Engineer: The target is an ATPase, or possibly one domain of it. The site spans helix, strand and loop residues, with charged side chains around a tyrosine and an isoleucine.

Target sequence: MKIINTLFILSIITGSYSLQAQVVEDTLLVKGVCKMCKERIETAAYIKGVKFASWNNETDELSIAYREDKTSREEIQESLLKAGHNVGDTKPTDEAYNSLPGCCRYDEVDKH

Starting minibinder, 64 residues: GEAEDALDELEAELYKVIVEARDNNGSYAAMIEEFRKILEEYPDLGEEAREVLEAVMEEYKAQQ

Predicted structure:
């Protein structure tokens, strides 16, 4: 009961850390319109753990690289939704969308 | 840990400065001043904060 429990705890801790330092590359579709949207989208994407974020306004593709032990695709997506930008098939709240500057309101303005 | 979390937070804040400077035709001097202000918010990180800033600056130069 005594020594065996200590060894088991040590084994569990040692075995759990080795694979979580990896940088993951991914692409999200993020709706936007213009150069101002690019700054908004990239600023929202640069949360803790993100190493690279670049949004292409012609394709709506946001290229990201992030440390998977610090953040996730889902946390990055939530930040973008809070900024008012649609991500893939997920819509922001009406409040978040209505917070967009007029030139970023992708339901109302065409790309330029 | 706590120091690692603070370094990651610092890095994110520095990248936001770069995005703003790049997208608003900001001056190099203004960007450097914003970096200095941010680093003052993390006084306990010392040399590791400098290493983070150097890595972020390398990314900035690659985007030029």
């Amino acid at each position: 009961m005594k020594i065996i429990n200590t060894l088991f705890i040590l084994s569990i801790i040692t075995g759990s850390y080795s694979l979580q330092a990896q940088v993951v590359e991914d692409t999200l579709l993020v709706k936007g319109v213009c150069k101002m949207c690019k700054e908004r989208i990239e600023t929202a994407a640069y949360i803790k753990g993100v190493k690279f974020a670049s949004w292409n306004n012609e394709t709506d593709e946001l290229s990201i690289a992030y440390r998977e032990d610090k953040t996730s695709r889902e946390e990055i997506q939530e930040s973008l939704l809070k900024a008012g930008h649609n991500v893939g098939d997920t819509k922001p709240t009406d409040e978040a969308y209505n917070s967009l500057p007029g030139c970023c309101r992708y339901d109302e303005v065409d790309k330029h | 840990g706590e120091a690692e979390d603070a370094l990651d937070e610092l890095e994110a804040e520095l990248y936001k400065v770069i995005v703003e400077a790049r997208d608003n035709n900001g001056s190099y001097a203004a960007m450097i001043e914003e970096f200095r202000k941010i680093l003052e918010e993390y006084p306990d990180l010392g040399e590791e904060a400098r290493e983070v800033l150097e890595a972020v600056m390398e990314e900035y130069k690659a985007q030029q």

How do they meet?

Analyst: All structures and binding outcomes here are computed, not measured. The binder's first helix lies across the site. Its early acidic residues pair with target K48, K51, R67 and K70, its middle covers target Y46 and I47, and its far end reaches target K38, E39 and E42.

Engineer: What does P43A do in the binder's second helix?

Analyst: Predicted affinity increases, and this candidate becomes the parent sequence. Neither proline nor alanine makes a lasting contact with the target, so the interface doesn't explain the gain.

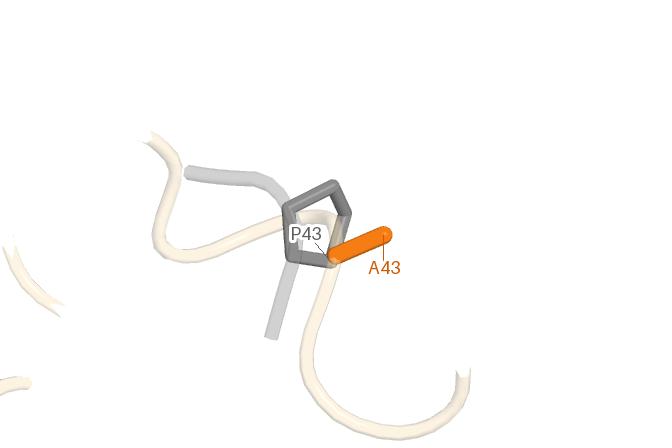
P43A, with the old side chain gray and the new one orange; target residues, blue in other close-ups, are too distant to appear. Here and below, any dashes link polar atoms that lie close in one sampled model; a bond that most other predictions lack is treated as absent in the text.

Engineer: Moving to the first helix, what about E11K+K16Q?

Analyst: Predicted binding is much weaker. In the parent sequence, E11 forms a salt bridge with target K51, and K16 rests on target T43 and Y46. The candidate has no reliable placement. Charge reversal beside K51 may hurt, but the two effects can't be separated.

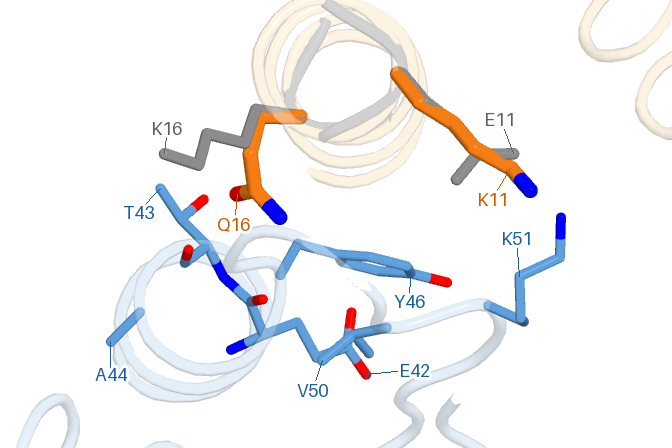
E11K+K16Q overlaid on the earlier pose, with target T43, Y46 and K51.

Engineer: And D8G+A12L?

Analyst: Predicted affinity decreases sharply, leaving the binding mode uncertain. Glycine removes the carboxylate that pairs with target K70 and may loosen the helix, while leucine adds bulk where alanine meets target I47. Either could be responsible.

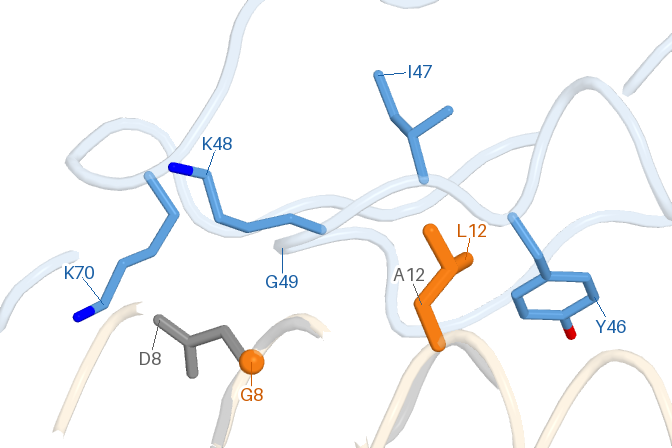
D8G+A12L on the earlier pose, with target I47, K48 and K70.

Engineer: How does K16R fare?

Analyst: Predicted binding is reduced, with no dependable pose. Arginine keeps the charge, so lysine's slimmer shape may matter against target T43 and Y46.

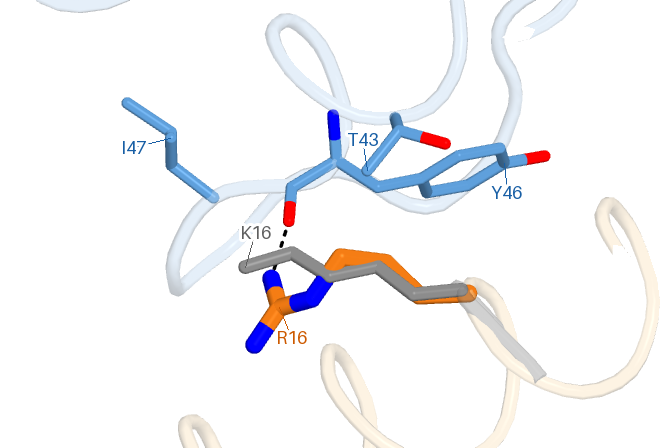
K16R beside target T43, Y46 and I47.

Engineer: What about K16I?

Analyst: Predicted binding is far weaker, and the new contacts are uncertain. Short, branched and uncharged, isoleucine probably can't reproduce lysine's reach across target T43 and Y46.

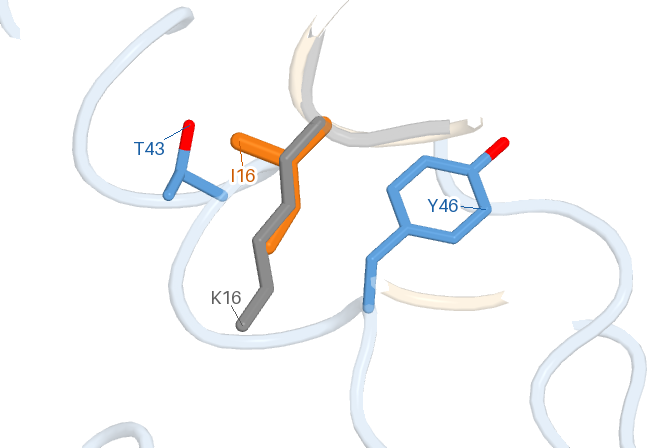
K16I on the earlier pose, with target T43 and Y46.

Engineer: And E9D+K16L?

Analyst: Predicted affinity decreases greatly, and no clear pose emerges. Aspartate shortens a side chain lying against target K48, and leucine replaces the lysine on target T43 and Y46. The single substitutions at binder position 16 make leucine a suspect, but E9D may contribute.

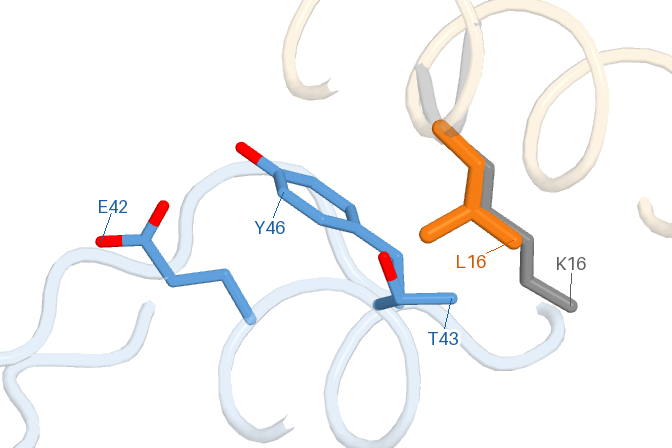
K16L on the earlier pose, with target E42, T43 and Y46.

Engineer: What happens with D8L?

Analyst: Predicted binding is much stronger, and D8L joins P43A in the parent sequence. Leucine gives up the salt bridge to target K70 but still lies against K48 and K70, plausibly suiting the hydrocarbon stems of those lysines. Binder K16 gains a salt bridge to target E39 and a hydrogen bond to target T43. Binder E11 now pairs with target R67 instead of K51, and binder Y15 leaves target Y46.

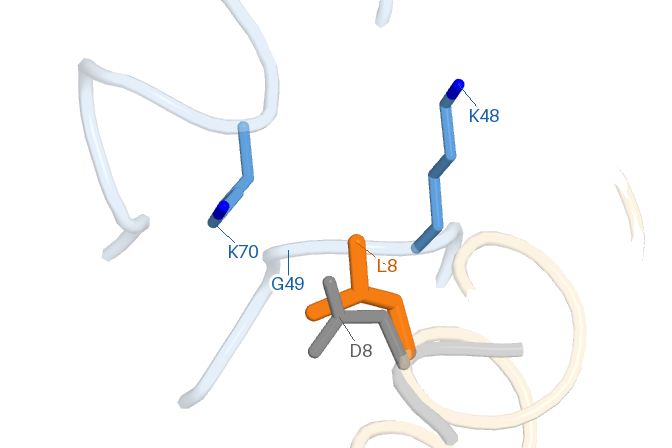
D8L with target K48, G49 and K70.

Engineer: What does E11L do?

Analyst: Predicted binding is greatly reduced, and the binder can't be placed with confidence. Leucine cannot replace glutamate's salt bridge to target R67, suggesting that this position needs charge.

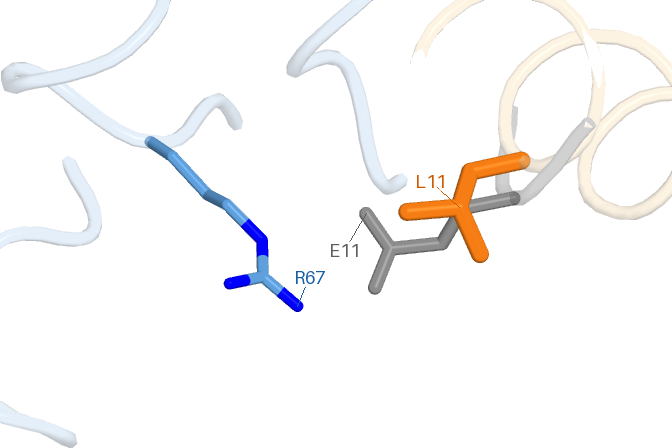
E11L on the earlier pose, with target R67.

Engineer: How about A12I?

Analyst: There is a large decrease in predicted affinity, with no settled pose. Alanine only grazes target Y46, I47 and V50, but the gap may be too tight for a branched side chain.

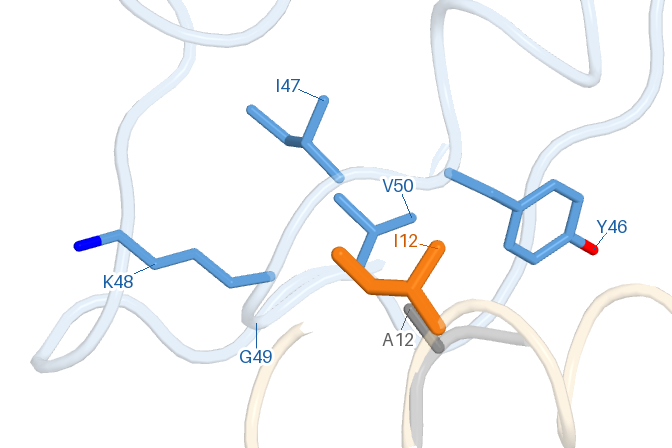
A12I on the earlier pose, facing target Y46 through V50.

Engineer: And D5G?

Analyst: Predicted binding is much weaker. Aspartate lies against target K48 and forms a salt bridge with it, whereas glycine hardly reaches it. Binder K16 also loses its bonds to target E39 and T43. The missing charge pair and a more flexible helix could both contribute.

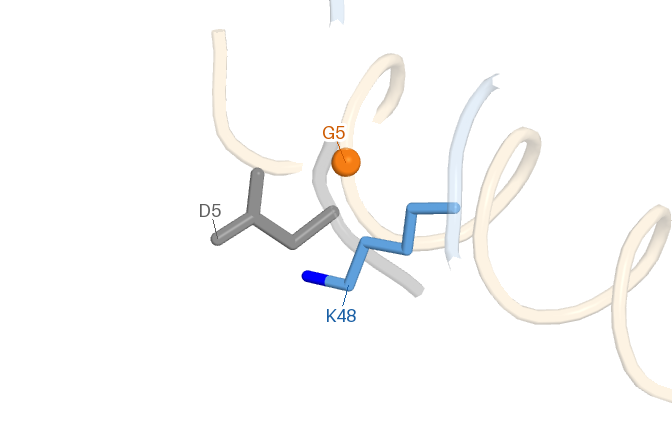
D5G beside target K48.

Engineer: What does D23Q change?

Analyst: Predicted affinity decreases. Aspartate only brushes target K38 and S54, while glutamine settles against target K38 and E39. However, binder K16 loses its bonds to target E39 and T43, which may outweigh the added packing.

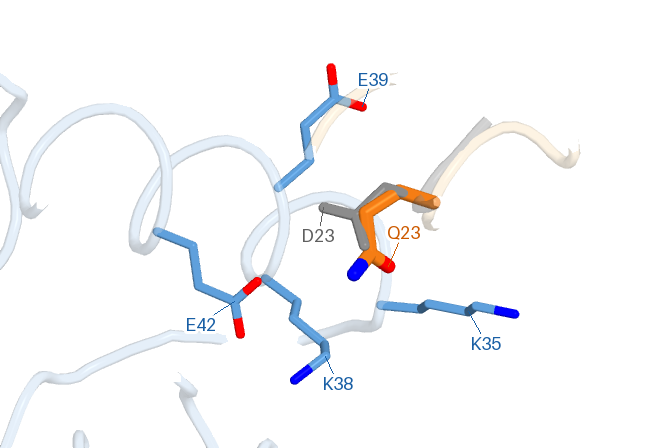
D23Q with target K38, E39 and E42, the old binder overlaid on the new pose.

Engineer: How does E11Q compare?

Analyst: Predicted binding is weaker. The salt bridge to target R67 gives way to a hydrogen bond and packing with target K51. The binder shifts, and its D5 switches from target K48 to K70. Since glutamine is close to glutamate in size, the charge seems to help hold the helix in place.

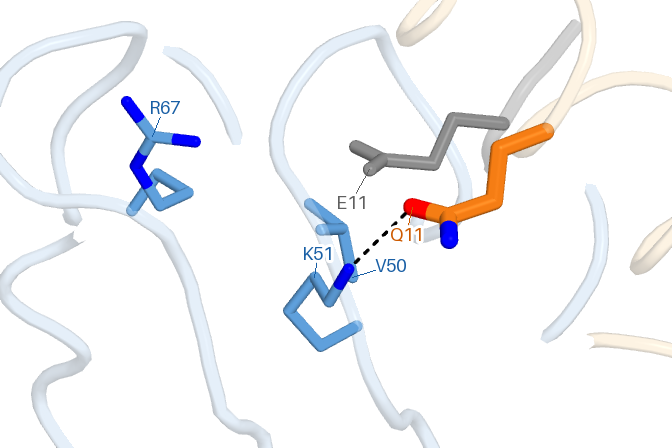
E11Q with target V50, K51 and R67.

Engineer: What about Y15R+K16R?

Analyst: Predicted binding is sharply reduced, without a trustworthy pose. The candidate replaces both the ring on target K51 and the lysine contacting target E39, T43 and Y46. K16R is unfavorable alone in an earlier parent sequence, but its share here is unknown.

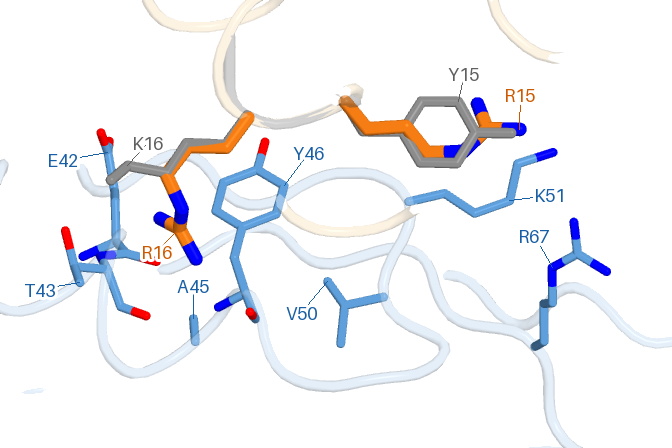
Y15R+K16R on the earlier pose, with target T43, Y46, K51 and R67.

Engineer: And E9Q?

Analyst: Predicted binding is essentially unchanged, so the parent sequence keeps E9. Glutamate leans on target K48, while glutamine hydrogen-bonds to the target backbone at Y46 and K48 and touches I47. Binder K16 loses its hydrogen bond to target T43, so the changes may cancel.

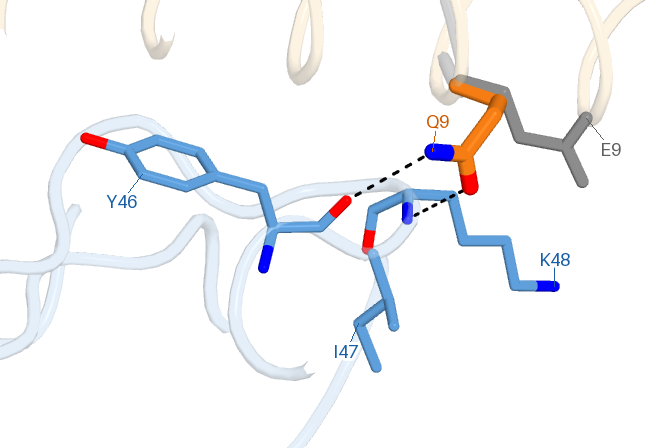
E9Q with target Y46, I47 and K48.

Engineer: What comes of Y15D?

Analyst: Predicted affinity decreases steeply, and the placement is uncertain. Aspartate complements target K51 in charge, but probably can't replace the broad surface that tyrosine lays against it.

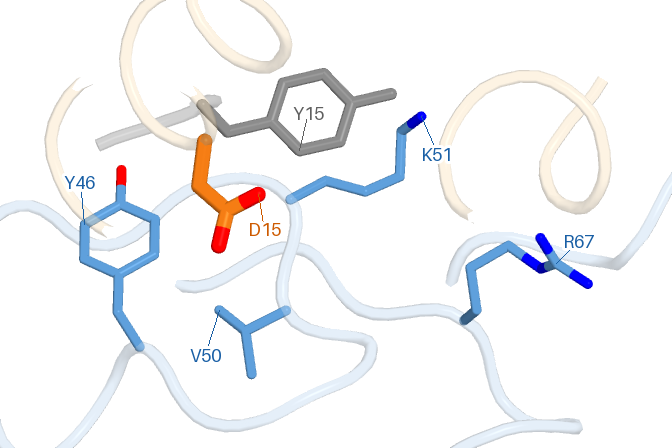
Y15D with target Y46, V50, K51 and R67.

Engineer: How about V19H+E20K?

Analyst: Predicted binding is improved, and both substitutions enter the parent sequence. Valine touches target F52, whereas histidine hydrogen-bonds to target E42 and the A53 backbone and sits against target Y46 and S54. E20K removes a negative charge near target E39, though the lysine scarcely contacts it. Binder Y15 regains target Y46 and binder D23 pairs with target K38, while binder K16 loses its salt bridge. Either substitution, or both, could supply the gain.

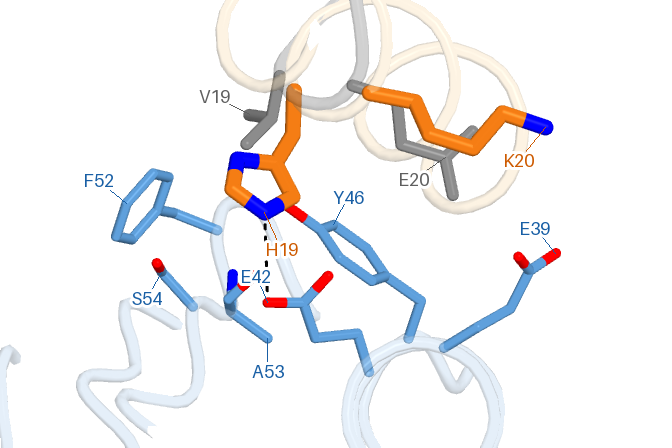
V19H+E20K with target E39, E42, Y46, F52, A53 and S54.

Engineer: And Y15R alone?

Analyst: Predicted binding is far weaker. Tyrosine spans target Y46 and K51, but arginine keeps only K51, putting like charges together. Binder E11 moves from target R67 to K51, and E59, in the binder's third helix, loses its salt bridge to K51. Together with Y15D, this suggests that the ring matters.

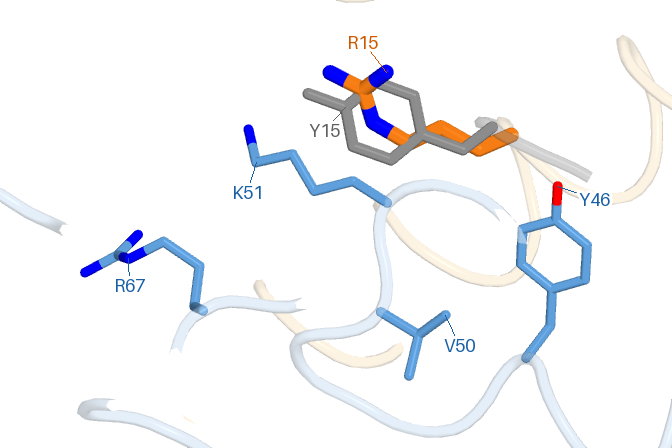
Y15R with target Y46, V50, K51 and R67.

Engineer: Which candidate is best overall?

Analyst: It is D8L+V19H+E20K+P43A, with much stronger predicted binding than the start and a confidently modelled interface.

Final sequence: GEAEDALLELEAELYKVIHKARDNNGSYAAMIEEFRKILEEYADLGEEAREVLEAVMEEYKAQQ

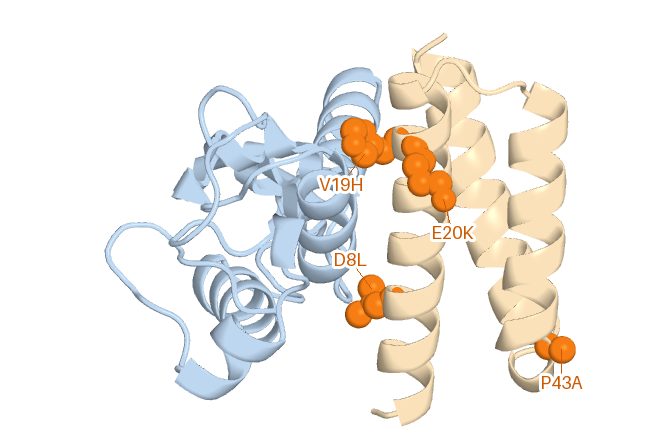
The final complex, with the target pale blue, the binder pale orange and side chains that differ from the start as orange spheres.

Engineer: What does this target want from a binder?

Analyst: The predictions favor a helix that meets the target's basic patch with both charge and nonpolar surface. That means acids at binder positions 5 and 11 for target K48 and R67, and leucine at 8 against target K48 and K70. Binder E4 and E59 add salt bridges, though neither is varied.

Further along the binder, they favor a small alanine at 12, tyrosine at 15 across target Y46 and K51, and lysine at 16 on target Y46. Histidine at 19 and lysine at 20 are favored as a pair near target E42 and E39, with aspartate at 23 facing target K38.

The predictions argue against glycine at binder position 5, losing the charge at 11, branched bulk at 12, a charged residue in place of the ring at 15, glutamine at 23, and replacing lysine at 16, even with arginine.